# Side-chain recognition between a minibinder and a DUF2249 protein

A protein surface that mixes nonpolar side chains with charges and amides poses a problem of balance. A partner gains by shielding hydrocarbon from water, but it pays for every polar group that it buries without a compensating interaction. The site considered here, on a DUF2249 domain-containing protein from Pseudomonadota, was a surface of this kind, formed mostly by helices.

Target sequence: MDADIVIDARGLEPPEPMVRTMAALEQLGDAQKLLVLLPREPYPLYRALEINGFSWQTECRPDGTVEVLIRHQPQ

Starting minibinder, 88 residues: PSPKDIMKLQVFFFMLLKMRAKAKELKKEIKKAKDEKAAELKEELKEQIENSIQAVRLIKATAKEIGMKVEDVKKLLGELLEKVKAAQ

Co-folded model of the target and the binder:
Amino acid sequence: MDADIVIDARGLEPPEPMVRTMAALEQLGDAQKLLVLLPREPYPLYRALEINGFSWQTECRPDGTVEVLIRHQPQ
Amino acid sequence: PSPKDIMKLQVFFFMLLKMRAKAKELKKEIKKAKDEKAAELKEELKEQIENSIQAVRLIKATAKEIGMKVEDVKKLLGELLEKVKAAQ
């Protein structure tokens, strides 16, 4: 996936993946995309994204890596 | 507090809810499990409890950073919890 900011959070202990994701979302511009690499689907994050005007796409790599591409919802 | 500050609290709260639900489920499975399986489940339960404690610490630390009183954070998260239950 094509992204402006990439966070590789694989191998990090909870809650560090979400801490880093939230920090990156604070810096994410309206036209920018954030890619987060995770070892599993972050359902708590999805709920917060939906409430707060973000959209996302999730893809799973063959090696088990979960790719979550996040952007601001269109107005 | 900014919308992004509120979102941090929401994410950490949803993490806490997931961890508590998993811990409750694990406690039930441990009662049914034997020997090596029970030991594996108890270790997983310990991890969920430790992670839950850390999530609470993050909620408190975030509230302090953004200047929200604990009472206001509890009210915010309580209202969010009611929305989640109503969507069931």
């Amino acid at each position: 996936m094509d992204a402006d900011i990439v966070i590789d959070a694989r191998g990090l202990e909870p809650p560090e993946p979400m801490v880093r994701t939230m920090a990156a979302l604070e810096q994410l511009g309206d036209a920018q995309k954030l890619l987060v690499l995770l070892p599993r689907e972050p359902y708590p994050l999805y709920r917060a994204l939906e409430i707060n005007g973000f959209s996302w796409q999730t893809e799973c790599r063959p090696d088990g890596t979960v790719e979550v591409l996040i952007r601001h919802q269109p107005q | 507090p900014s919308p992004k500050d509120i979102m941090k609290l929401q994410v950490f709260f949803f993490m806490l809810l997931k961890m508590r639900a998993k811990a409750k489920e694990l406690k039930k499975e441990i009662k049914k499990a034997k020997d090596e399986k029970a030991a594996e489940l108890k270790e997983e339960l310990k991890e969920q409890i430790e992670n839950s404690i850390q999530a609470v610490r993050l909620i408190k630390a975030t509230a302090k950073e953004i200047g929200m009183k604990v009472e206001d954070v509890k009210k915010l998260l309580g209202e969010l919890l009611e929305k989640v239950k109503a969507a069931q």

All structures and outcomes were computed, so each gain or loss of binding is a prediction and not a measurement.

In the starting model, the binder's first helix lay across two stretches of the target, Pro15 to Glu26 and Pro44 to Phe54, while its second helix met the target's Pro15 and Val19. Each mutant was made from, and compared with, the best design up to that point, called the parent.

## 1. M7E

M7E was predicted to weaken binding, and the starting design remained the parent. The binder's Met7 had nestled against the target's Met22, Ala48, Leu49, Asn52 and Phe54, a largely nonpolar group well suited to a flexible thioether. The mutant could not be placed reliably on the target. A likely cause was the cost of stripping water from a carboxylate with no positive partner.

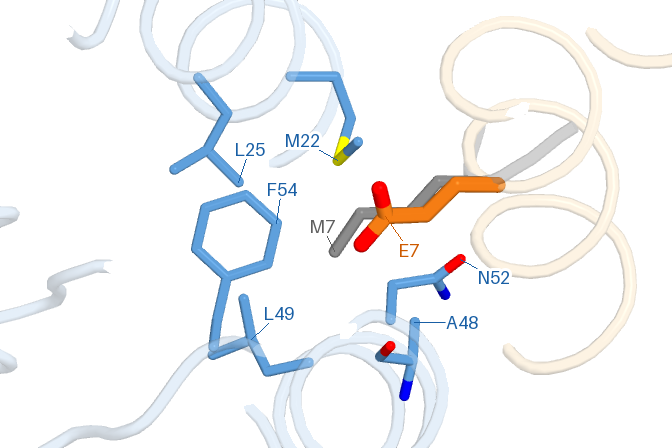
M7E is overlaid on the parent's pose, with the old side chain in gray, the new one in orange and target residues Met22, Leu25, Ala48, Leu49, Asn52 and Phe54 in blue. Each close-up shows one of several predicted models, with close polar atoms joined by dashes; only those that persist from model to model count as bonds in the text.

## 2. F12I

The F12I mutant was expected to be a much weaker binder and was set aside. In the parent, Phe12 rested on the target's Val19; with isoleucine, no dependable model of the complex emerged. Both residues are hydrophobic, which suggested that the reach or flat shape of the ring mattered as well.

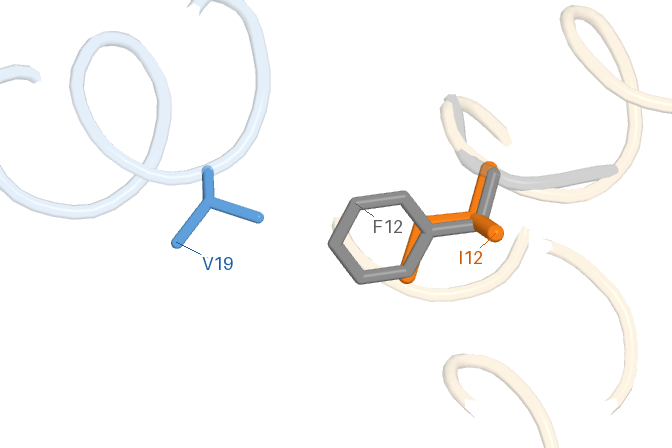
F12I is superimposed on the parent's pose beside target Val19.

## 3. P3Y

With P3Y, the design was predicted to bind more weakly, so proline stayed. Near the start of the binder's first helix, Pro3 only grazed the target's Asn52, and the mutant's placement was uncertain. So slight a contact did not explain the result, although a bulky ring may have been hard to accommodate there.

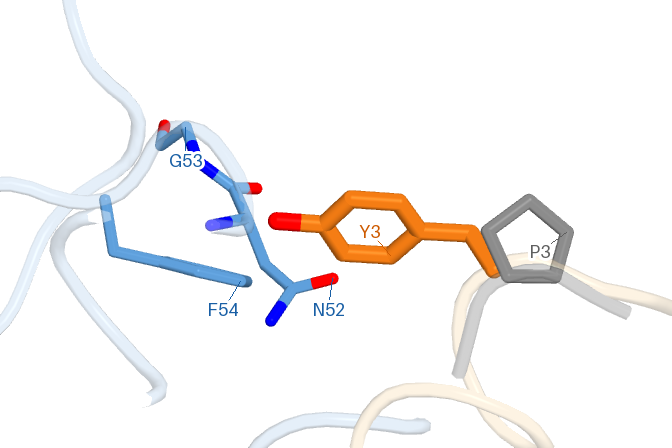
P3Y is laid onto the parent's pose near target Asn52, Gly53 and Phe54.

## 4. F14Y

F14Y was predicted to diminish binding and was not kept. The binder's Phe14 lay against Pro44, Arg47, Ala48 and Ile51 along one target helix, whereas the tyrosine mutant had no well-defined binding geometry. Tyrosine adds only a hydroxyl, which perhaps lacked either room or a hydrogen-bond partner.

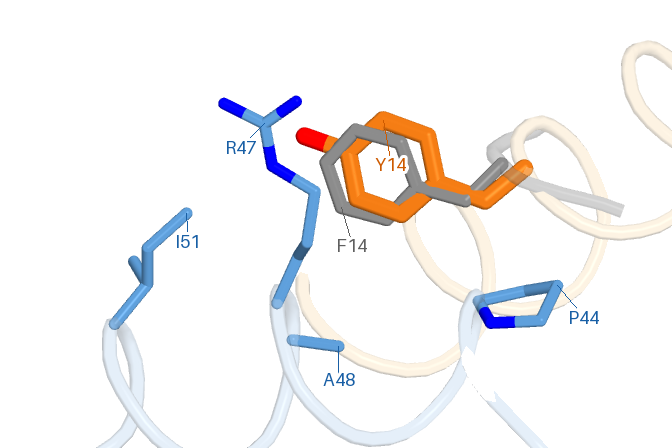
F14Y is shown with target Pro44, Arg47, Ala48 and Ile51.

## 5. F14R

The F14R mutant was predicted to bind far more weakly, leaving the parent unchanged. No trustworthy complex was obtained. Arginine removed the ring that had covered the target helix and would have brought a positive charge toward the target's Arg47. The milder loss with tyrosine was consistent with a preference for an aromatic ring, ideally a wholly nonpolar one.

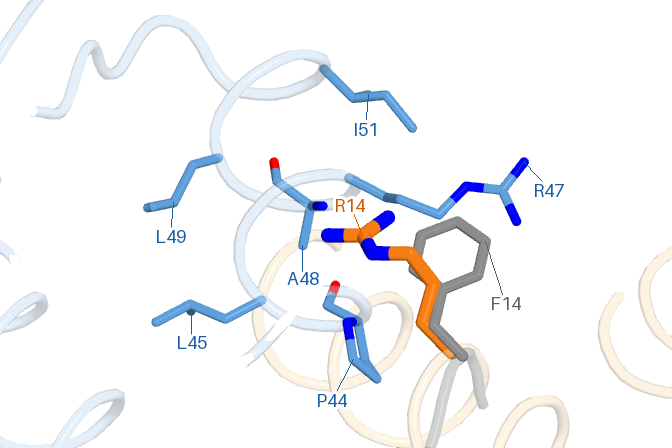
F14R is overlaid on the parent's pose among target Pro44, Leu45, Arg47, Ala48, Leu49 and Ile51.

## 6. V11E

V11E was predicted to weaken binding greatly and was dropped. The binder's Val11 sat in the middle of the contact face, touching the target's Met18, Met22 and Ala48. Where the mutant would sit was unresolved, but these neighbours offered nothing to offset a buried charge, which probably accounted for the loss.

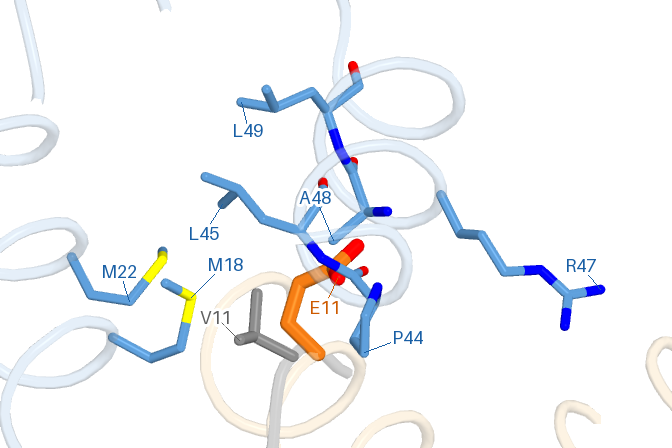
V11E is placed on the parent's pose, with target residues including Met18, Met22, Leu45 and Ala48.

## 7. K18E

K18E was predicted to strengthen binding greatly, and this mutant became the parent. Like the lysine before it, the binder's Glu18 leaned on the target's Pro44. Elsewhere, the binder's Asn51 gained a contact with the target's Pro14.

Since the local contact persisted, charge was a plausible cause: the target's Arg47 lies about a helical turn from Pro44 and might favor an acidic neighbour. However, Glu18 formed no salt bridge in the model, and the target's Glu41 was also in the vicinity, so this explanation remained tentative.

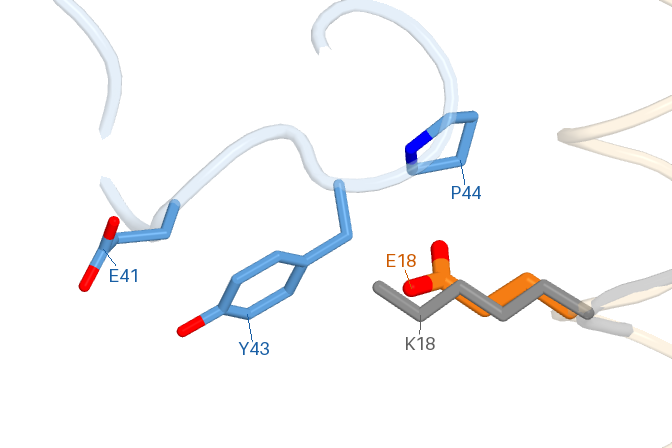
K18E is shown with target Glu41, Tyr43 and Pro44.

## 8. Q10L

Made in the new parent, Q10L was expected to give a much weaker binder and was not carried forward. The binder's Gln10 had formed a hydrogen bond with the target's Asn52, and the mutant yielded no reliable bound arrangement. A leucine side chain cannot make that bond, so it may have left the target's amide shielded from water but unpaired.

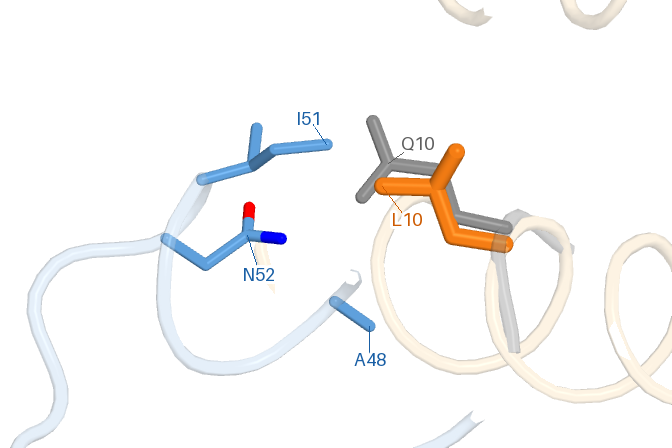
Q10L is superimposed on the parent's pose near target Ala48, Ile51 and Asn52.

## 9. K8R

K8R was predicted to leave binding essentially unchanged, and lysine was retained. The binder's Lys8 lay along the target's Met22 and formed a salt bridge with its Glu26. Arginine preserved both interactions and also pressed against Glu26, while the binder's Phe12 gained contact with Met22. The additions brought no evident benefit, suggesting that either long, positive side chain met the need.

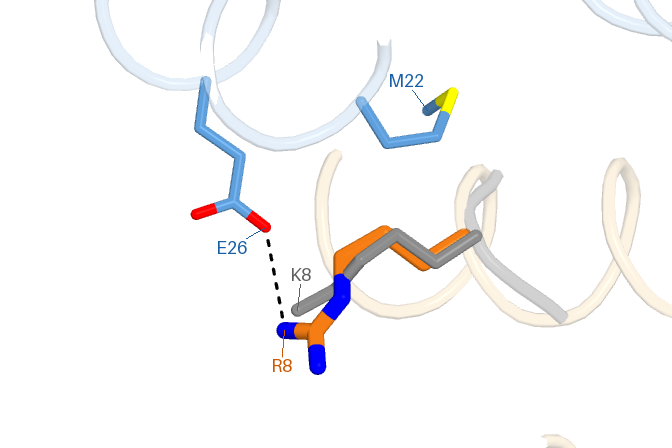
K8R appears beside target Met22 and Glu26.

## 10. E18R

E18R was predicted to diminish binding sharply, so glutamate stayed. The binder's Arg18 still met the target's Pro44 and reached Tyr43 as well, but the contact between binder Asn51 and target Pro14 disappeared. Both positive residues tried at position 18 thus fared much worse than glutamate, which supported the inference that charge mattered more here than added packing.

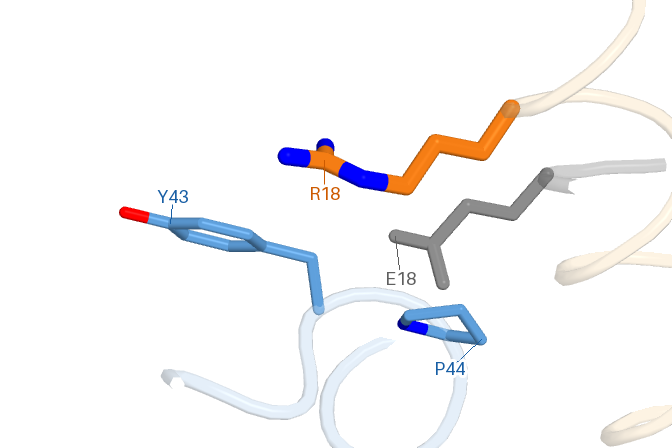
E18R is shown with target Tyr43 and Pro44.

## 11. M7R

The M7R mutant was predicted to bind much more weakly and was discarded. The fit of the binder's Met7 against the target's Met22, Leu49, Phe54 and their neighbours gave way to an uncertain complex. Arginine is long and flexible, like methionine, but ends in a strongly hydrated group. Together with M7E, the result implied that this patch disfavored charge of either sign.

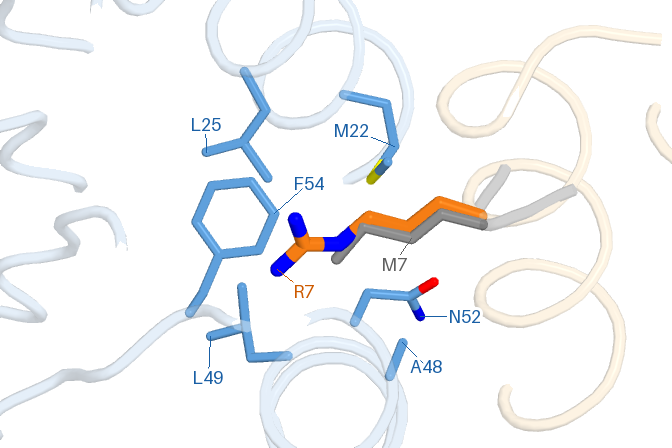
M7R is laid onto the parent's pose among target Met22, Leu25, Ala48, Leu49, Asn52 and Phe54.

## 12. V11I

A weaker binder was expected from V11I, and valine was kept. The binder's Ile11 touched the same target residues, Met18, Met22 and Ala48. However, binder Lys8 lost its contact with target Met22, and binder Asn51 parted from target Pro14. The extra carbon may have overfilled a snug space and shifted the binder enough to disturb contacts elsewhere.

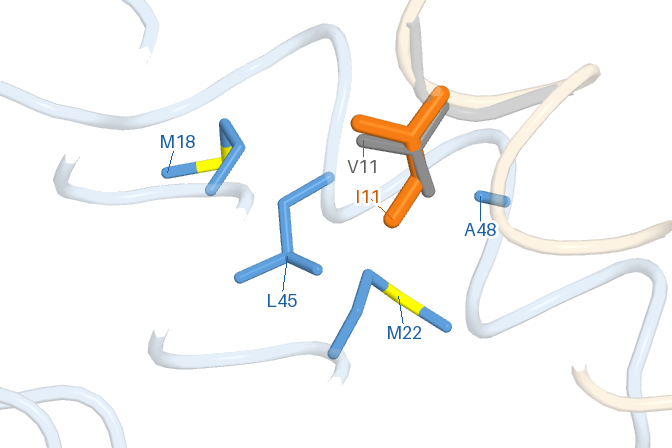
V11I is shown among target Met18, Met22, Leu45 and Ala48.

## 13. Q10M

Q10M was predicted to weaken binding substantially and was not adopted. Methionine approximates glutamine in length but lacks its amide, and the mutant's position on the target was in doubt. With both a branched and an unbranched nonpolar replacement faring poorly, loss of the hydrogen bond to the target's Asn52 was the simplest explanation.

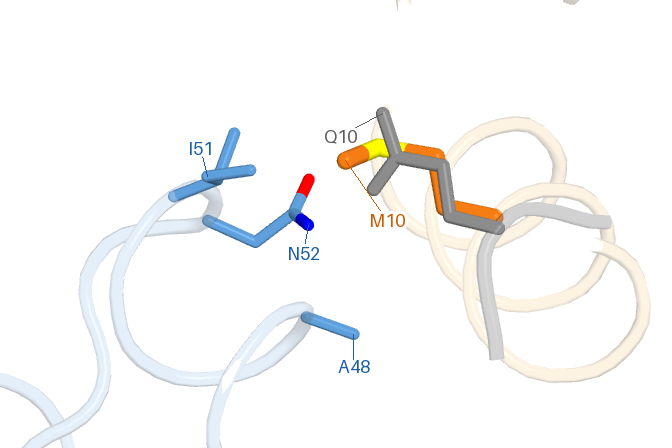
Q10M appears with target Ala48, Ile51 and Asn52.

## 14. M7E with Glu18

M7E, now made in the parent carrying Glu18, was predicted to diminish binding greatly, and Met7 stayed. Again no convincing complex replaced the one in which methionine lay against the target's Met22, Leu49 and Phe54. The gain at binder position 18 apparently could not make up for a carboxylate in these surroundings.

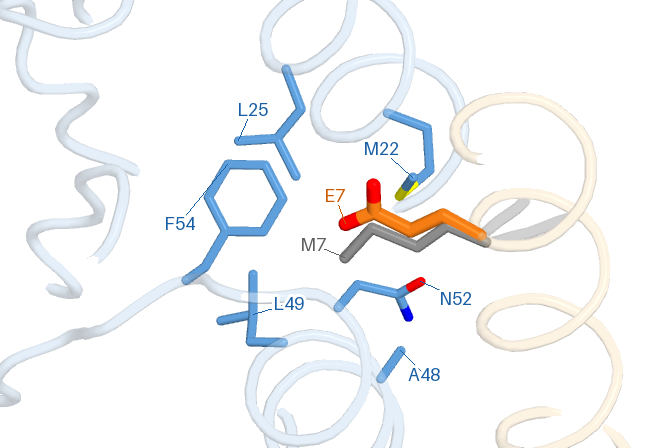
M7E is overlaid on the parent's pose with target Met22, Leu25, Ala48, Leu49, Asn52 and Phe54.

## 15. M19Y

The M19Y mutant was predicted to bind more tightly and became the parent, carrying Glu18 with it. The binder's Met19 had only brushed the target's Pro14, and Tyr19 did no more, so the contacts did not account for the gain. A stiffer side chain might have steadied this edge of the interface, but that was conjecture.

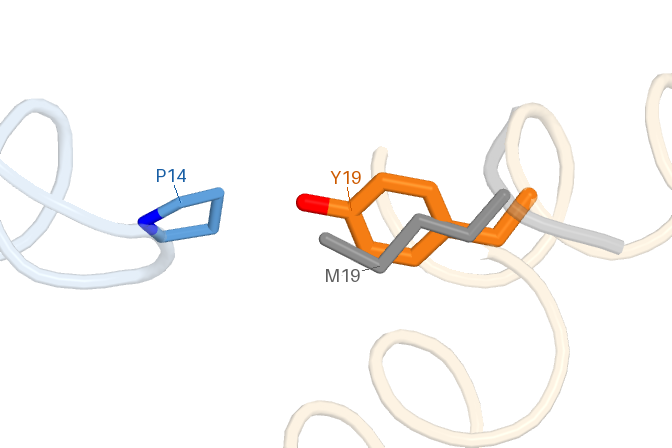
M19Y is shown beside target Pro14.

## 16. M7E with Glu18 and Tyr19

In this parent, M7E was expected to produce a far weaker binder and was left behind. The mutant gave no secure model of what replaced methionine's packing around the target's Leu49 and Phe54. A penalty that recurred in three backgrounds pointed to a local mismatch between the charge and the nonpolar patch.

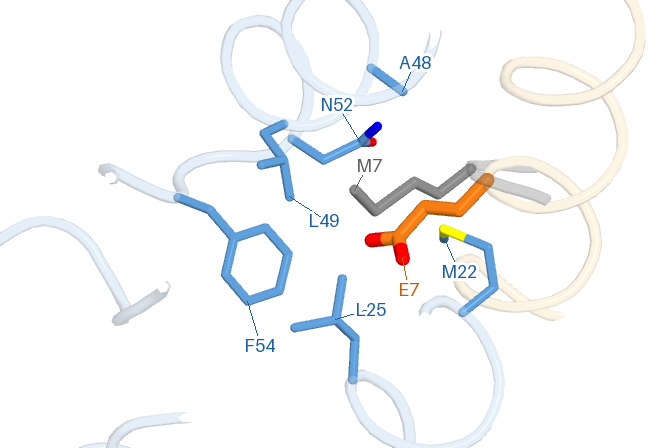
M7E is shown among target Met22, Leu25, Ala48, Leu49, Asn52 and Phe54.

## 17. M15I

With M15I, the design was predicted to bind much more weakly, so the parent stood. The binder's Met15 spanned the target's Pro15, Met18 and Pro44. Isoleucine kept Met18 and Pro44 but no longer reached Pro15. Being shorter and branched close to the backbone, it probably could not extend across the surface as methionine did.

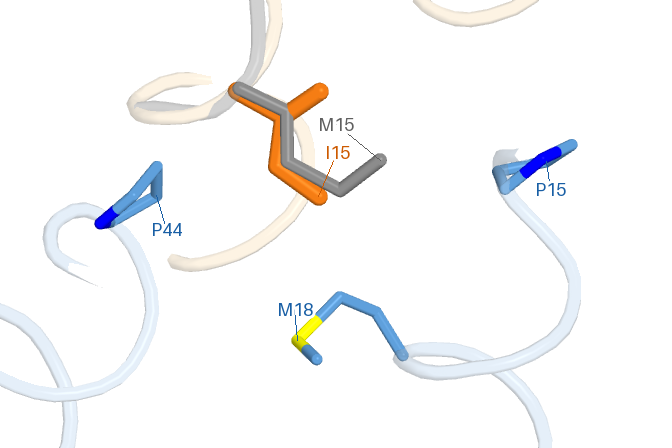
M15I appears with target Pro15, Met18 and Pro44.

## 18. K8G

K8G was predicted to weaken binding severely and was not retained. Glycine gave up the salt bridge to the target's Glu26 and kept only a glancing contact with Met22. The effect spread along the helix: the binder's Val11, Phe12 and Met15 lost contact with the target's Ala48, Val19 and Pro15, respectively. Besides removing a charged side chain, glycine may have loosened the helix that presented these residues.

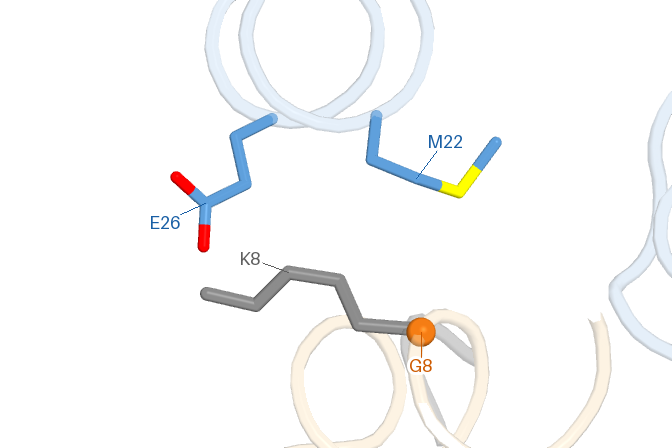
K8G is shown with target Met22 and Glu26.

## The resulting design

The best design of the series carried K18E and M19Y. It was predicted to bind far more tightly than the starting design, and its interface was modelled with confidence.

Final sequence: PSPKDIMKLQVFFFMLLEYRAKAKELKKEIKKAKDEKAAELKEELKEQIENSIQAVRLIKATAKEIGMKVEDVKKLLGELLEKVKAAQ

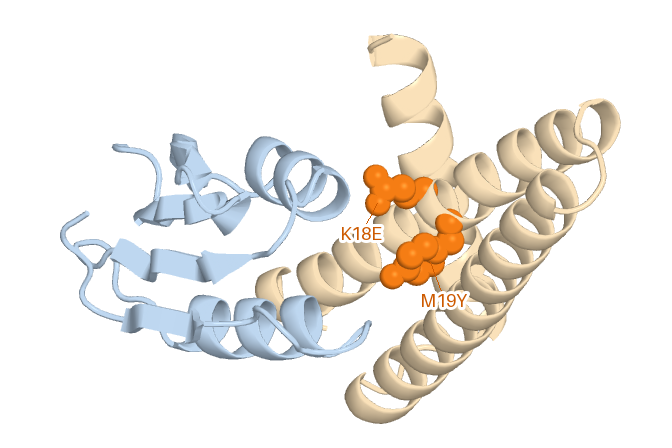
The whole final complex is shown with the target in pale blue, the binder in pale orange and the side chains changed by K18E and M19Y as orange spheres.

## What this target wants from a binder

The predictions favored a helix with a closely fitted nonpolar face, carried by binder positions 7, 11, 12, 14 and 15. Flexible methionine suited position 7, against the target's Met22, Leu49 and Phe54, and position 15, where it reached the target's Pro15. Compact valine suited position 11, and phenylalanine suited positions 12 and 14. The binder's Lys4, hydrogen-bonded to the backbone of target Glu26, and its Leu58, against target Pro15 and Val19, also lay in the interface but were not varied.

Around that face, the predictions favored glutamine at binder position 10 to pair with the target's Asn52, and lysine or arginine at position 8 to pair with its Glu26. Glutamate was strongly preferred at position 18, as was tyrosine, more moderately, at position 19, although the contacts fully explained neither preference.

The changes to avoid, by these predictions, were charge at binder positions 7, 11 and 14, a positive residue at 18, a nonpolar residue at 10, glycine at 8 and tyrosine in place of Pro3. Even isoleucine at 11, 12 or 15 and tyrosine at 14 were disfavored, suggesting that this site selected for shape as well as hydrophobicity.